Biochemist: The target is a DUF4440 domain-containing protein from Bacteroidota.

Target sequence: MKQVILLSTAMLLLFGCTKSTFEADKLAIQQAMDNQEQCWSSGDIDGFMSGYWKSDSLRFMGKRGITKGWQTTLDNYKKSYPDKAAMGKLVFEVVSYEPLNPTQMFVTGKWTLLRERDTLGGYYSLIWRKIDGDWKVVFDHTS

Starting minibinder: SDDDDEFRFSAGNEDESAELARALLAAMRKIAARPGGADDEEDFELIEREYRRYRRRRARRAAQ

All structures and changes in binding here are predictions, not measurements.

What does E6D/D40Q do to the binder?

Structural biologist: Binder Glu6 grazes target Arg64 and Ser80, while Asp40 rests on target Trp53 and forms a salt bridge with Arg129. The pair is predicted to be harmless, and the starting design remains the current lead. Asp6 brushes only Ser80 and Gln40 makes no lasting contact, so that salt bridge seems dispensable.

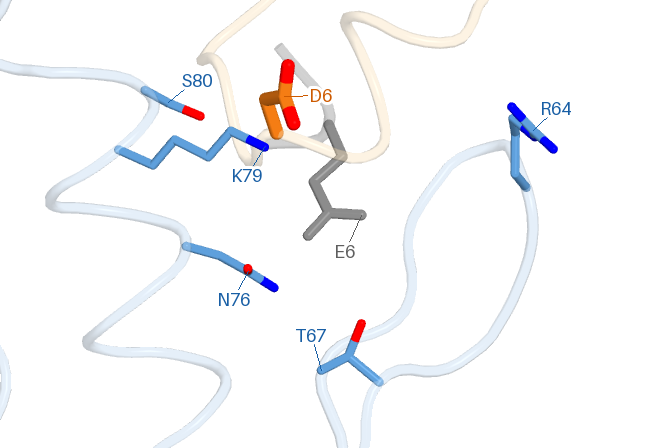
E6D near target Arg64 and Ser80, with the old side chain gray, the new one orange and target residues blue. In every panel, a dashed line is a polar contact in that particular model; the discussion ignores those that don't recur across predictions.

Biochemist: And E14M/S17L?

Structural biologist: Both original residues, in the binder's second helix, lean on target Tyr123. Glu14 also hydrogen-bonds to it, and Ser17 to target Ser143. The mutant is predicted to bind worse. It has no reliable placement, but lost hydrogen bonds or crowding by leucine could be responsible.

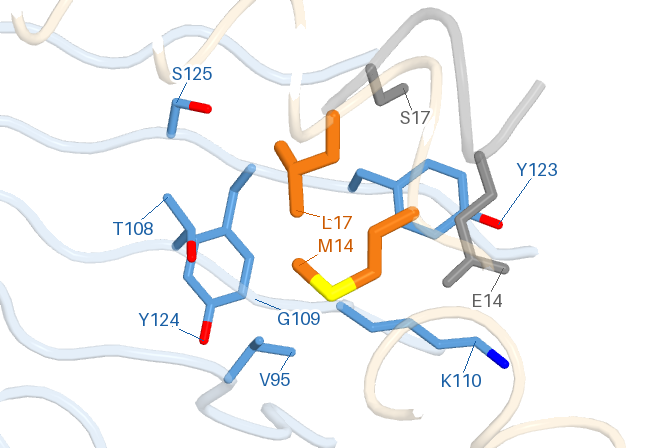
E14M/S17L with target Thr108, Lys110 and Tyr123.

Biochemist: What about D5E/A21I?

Structural biologist: Binder Asp5 has no regular partner, while Ala21 sits against target Phe106. This is predicted to be very harmful. The binding mode becomes uncertain; perhaps branched isoleucine cannot fit where alanine does.

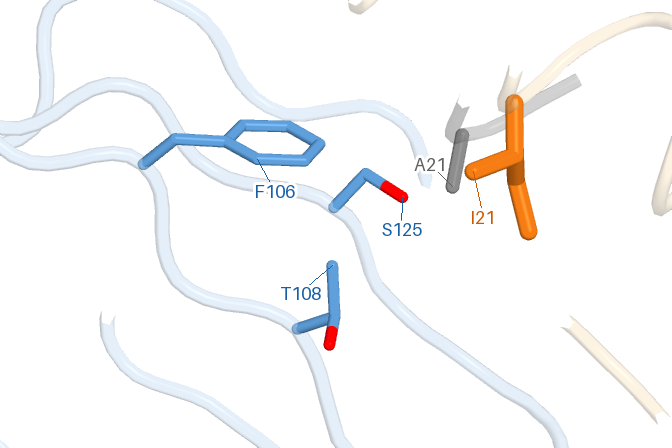
A21I with target Phe106, Thr108 and Ser125.

Biochemist: How does F7R/E14Y fare?

Structural biologist: Phe7, in the first helix, touches target Phe60, Thr73, Asn76 and Tyr77, and Glu14 meets target Tyr123. Predicted binding is about the same, so the current lead stays. The binder shifts: Arg7 is unengaged, Tyr14 lies against Tyr123, and binder Phe9 gains target Gly121, Gly122 and Tyr123, possibly offsetting the loss.

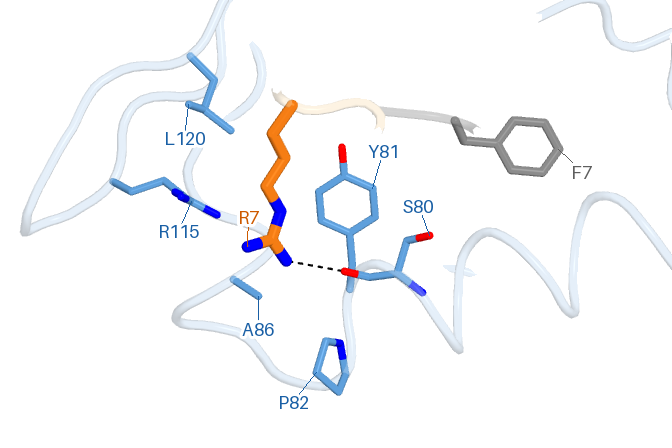
F7R with target Ser80, Tyr81 and Arg115.

Biochemist: And F7Q/A21Y?

Structural biologist: These replace the same Phe7 ring and the methyl group facing target Phe106. The mutant is predicted to bind far worse, with no dependable docking. Bulk at position 21 is again a suspect, though its effect isn't isolated.

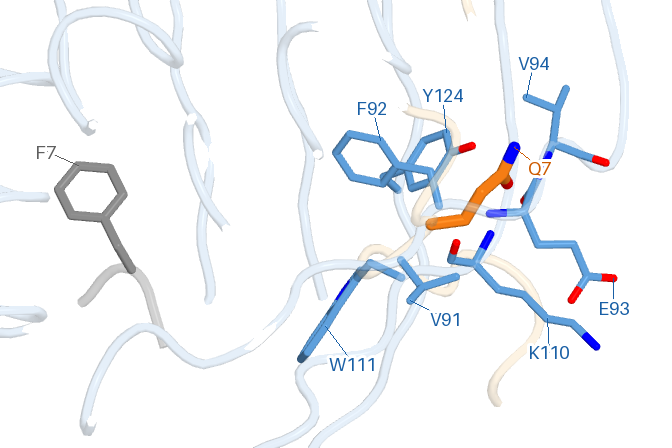
F7Q overlaid on the earlier pose, with target Phe92, Trp111 and Tyr124.

Biochemist: What happens with F9V/E41D?

Structural biologist: Binder Phe9 contacts target Trp111 and Thr142. Glu41, in the third helix, hydrogen-bonds to target Ser57 and pairs with Arg59 and Lys68. The combination is predicted to be helpful and becomes the current lead. The shorter Asp41 keeps Ser57 and Arg59, Val9 has no stable contact, and binder Glu48 loses its packing against Arg59. These losses don't explain the gain.

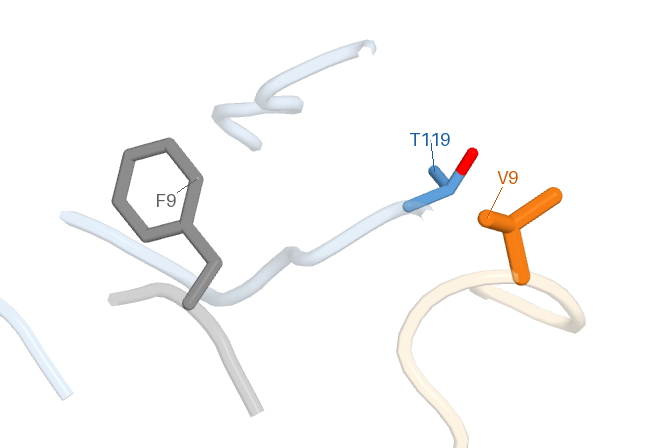
F9V with target Thr119.

Biochemist: From there, what does R29E/D41M do?

Structural biologist: Binder Arg29 forms a salt bridge with target Glu98, and Asp41 holds target Ser57 and Arg59. Replacing both is predicted to be severely harmful. No trustworthy pose emerges, plausibly because Glu29 would face another acid and methionine cannot pair with arginine.

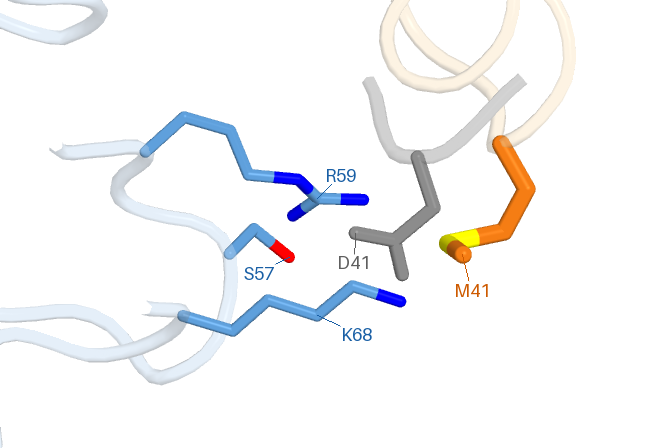
D41M overlaid on the earlier pose, with target Ser57, Arg59 and Lys68.

Biochemist: And S10D/E48H?

Structural biologist: Ser10, in a binder loop, skims target Gly121 and Tyr123; Glu48 pairs with target Arg59 and touches Ile66. This mutant is predicted to bind worse. Asp10 gains a backbone hydrogen bond to Gly121, and His48 nestles among target Arg59, Met61, Ile66 and Phe139, but these may not repay the lost salt bridge.

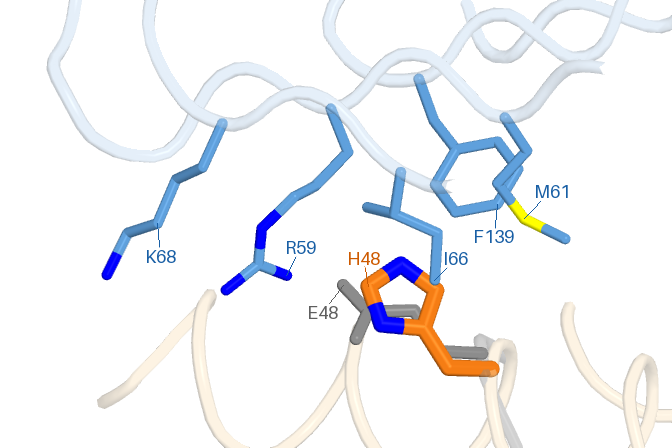
E48H with target Arg59, Met61, Ile66 and Phe139.

Biochemist: How about E14W/L25V?

Structural biologist: Binder Glu14 rests on target Tyr123, and Leu25 on target Glu98 and Phe106. The mutations are predicted to be harmful together. Trp14 keeps Tyr123, but Val25 reaches only Phe106. As the binder shifts, its Leu24 leaves Phe106 and its Met28 trades target Leu100 for Phe106 and Phe139. Valine may be too short to preserve the packing.

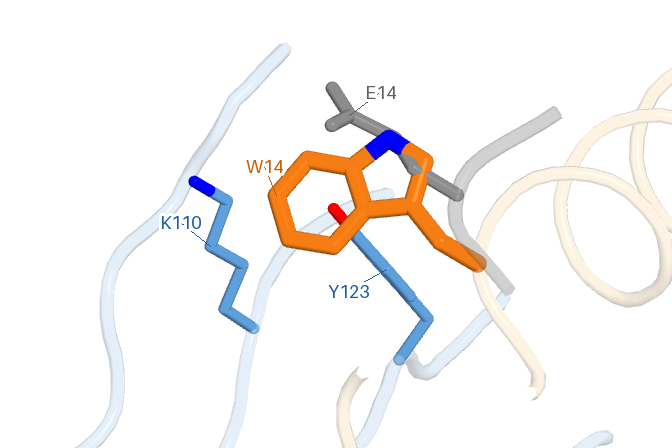
E14W with target Lys110 and Tyr123.

Biochemist: What of F7Y/Y51F?

Structural biologist: In the current lead, Phe7 has no persistent contact, and Tyr51 lies against target Met61 and His141. The pair is predicted to be neutral and isn't kept. The pose moves, yet Tyr7 stays free and Phe51 retains both partners, suggesting that the ring matters more than its hydroxyl.

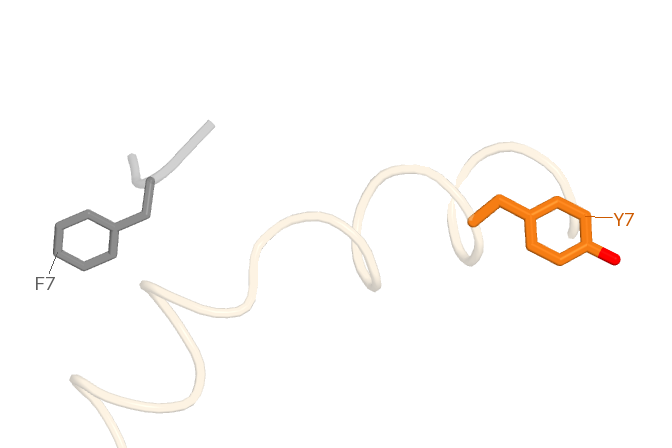
F7Y, with no target residue close enough to draw.

Biochemist: And A21Q/L25M/F44Y?

Structural biologist: Binder Ala21 lightly touches target Phe106, Thr108 and Ser125, Leu25 meets Glu98 and Phe106, and Phe44 sits against target Arg59, Val138 and Phe139. The mutant is predicted to bind much worse and cannot be placed reliably. Crowding at position 21 would fit the earlier pattern, though methionine or a buried tyrosine hydroxyl could contribute.

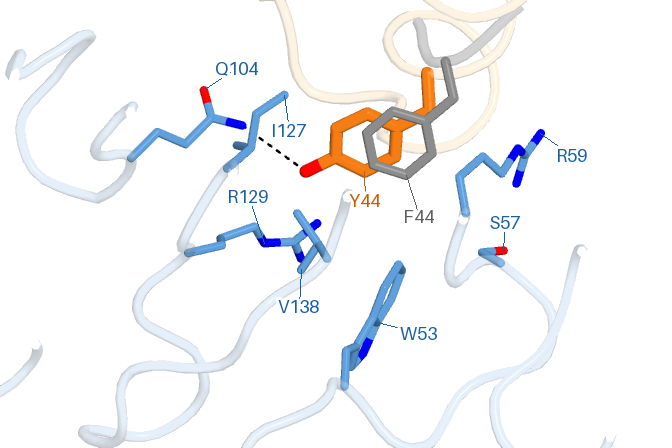
F44Y with target Arg59, Ile127 and Val138.

Biochemist: What comes of D5N/I47W?

Structural biologist: Binder Asp5 is unengaged, and Ile47 touches target Phe139. This one is predicted to bind worse. Asn5 reaches target Phe60, Trp47 adds target Met61, and binder Glu14 pairs with target Lys110, so the contacts offer no clear explanation.

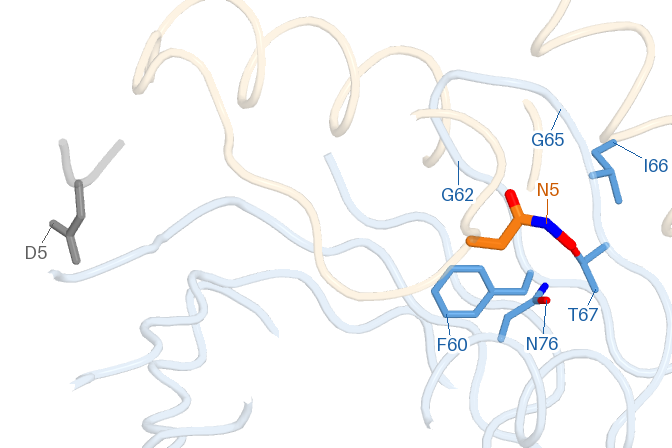
D5N with target Phe60, Gly62 and Ile66.

Biochemist: And F7V/M28A/G36P?

Structural biologist: Binder Met28 lies on target Leu100 and Ile127, while Phe7 and the loop residue Gly36 lack steady partners. The mutant is predicted to bind far better and becomes the current lead. Ala28 keeps both contacts and adds target Phe106, and binder Ala32 gains a backbone hydrogen bond to target Asn101. Val7 and Pro36 remain unengaged. Alanine may let the helix settle closer, and proline may stiffen the loop, but no single mutation can take the credit.

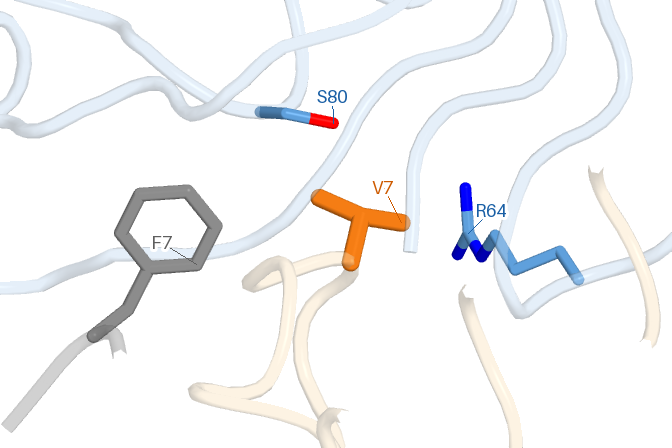
F7V with target Arg64 and Ser80.

Biochemist: What does D2E/L25D/R29N do?

Structural biologist: Binder Asp2 is free, Leu25 covers target Glu98 and Phe106, and Arg29 pairs with Glu98. The set is predicted to be highly harmful, leaving the placement uncertain. A likely cause is putting an acid beside Phe106 and Glu98 while removing the neighboring positive charge.

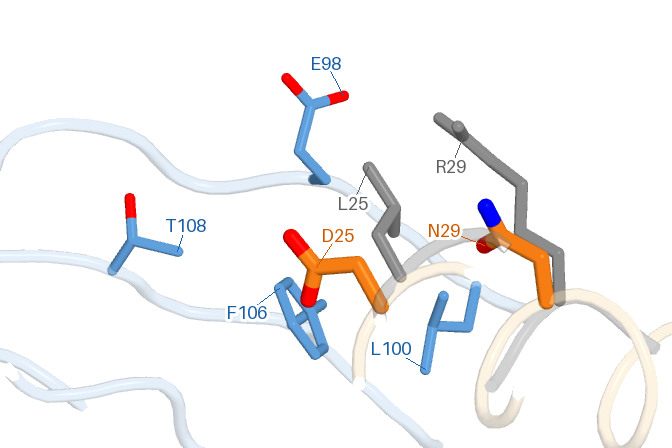
L25D/R29N overlaid on the earlier pose, with target Glu98, Leu100 and Phe106.

Biochemist: How about D15E/D43N?

Structural biologist: Neither aspartate, in the binder's second and third helices, holds on to the target. The pair is predicted to be helpful and joins the current lead. The replacements make no lasting contacts either, so the interface doesn't show why.

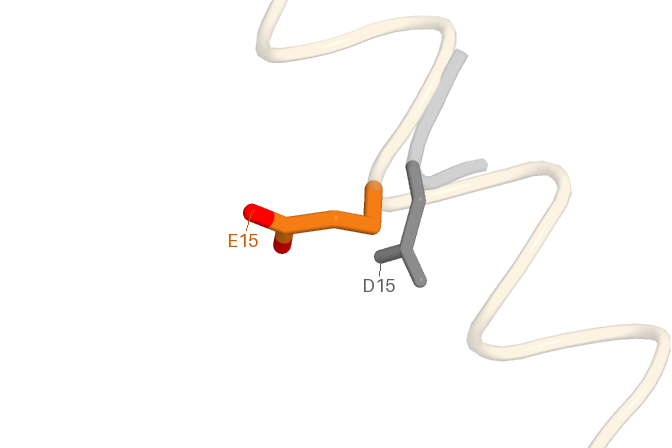
D15E, with no target residue near enough to show.

Biochemist: And G12L/Y54W?

Structural biologist: Neither Gly12, in a binder loop, nor Tyr54, in the third helix, has a regular target partner. This mutant is predicted to bind better and takes over as the current lead. Leu12 now rests on target Ser143, while Trp54 stays free. The added packing may help, though the two effects aren't separated.

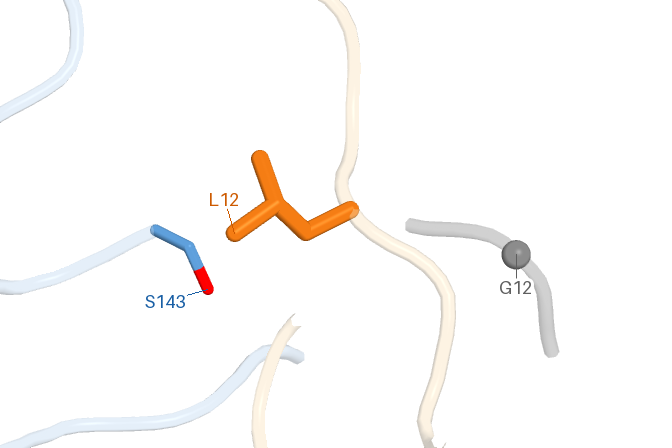
G12L with target Ser143.

Biochemist: What about V9F/K30R?

Structural biologist: Binder Val9 grazes target Gly62 and Lys63, and Lys30 has no stable contact. Predicted binding hardly changes, so neither mutation is kept. Neither new residue engages the target, suggesting that position 9 matters little in this design.

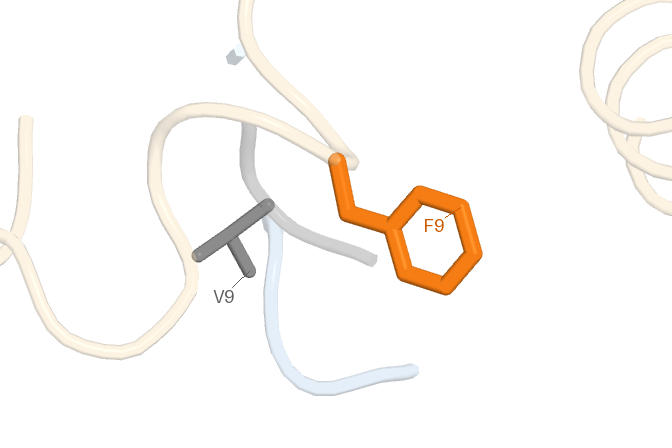
V9F, with no target residue within drawing range.

Biochemist: Which design comes out best overall?

Structural biologist: The one carrying F7V/F9V/G12L/D15E/M28A/G36P/E41D/D43N/Y54W. It is predicted to bind far better than the start, with a confidently modelled interface.

Its sequence: SDDDDEVRVSALNEEESAELARALLAAARKIAARPPGADDDENFELIEREYRRWRRRRARRAAQ

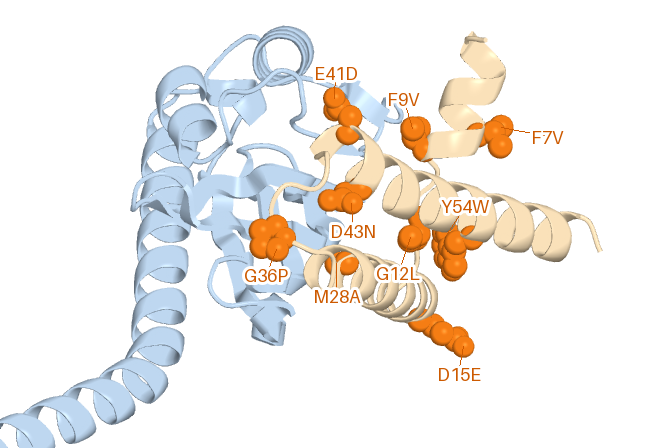
The final complex, with the target pale blue, the binder pale orange and side chains that differ from the start as orange spheres.

Biochemist: So what does this target want from a binder?

Structural biologist: The predictions favor two helices laying nonpolar side chains across the target's strands. On one, binder Leu20, Leu24 and Leu25 cover target His141 and Phe106, with small alanines at 21, 28 and 32. On the other, binder Phe44 and Ile47 meet target Phe139, and an aromatic ring at 51 meets target Met61 and His141.

Around that core, they favor complementary charges: binder Arg29 for target Glu98, and acids at 41 and 48 for target Arg59. Binder Glu14 and Ser17 lie against target Tyr123, with Leu12 on target Ser143. The first helix and position 40 look more tolerant.

The predictions argue against bulk at 21, a shorter or charged residue at 25, and losing the salt bridges from 29, 41 and 48. Larger residues at 17 and 47 also look risky. Each warning is an inference from mutations made in combination.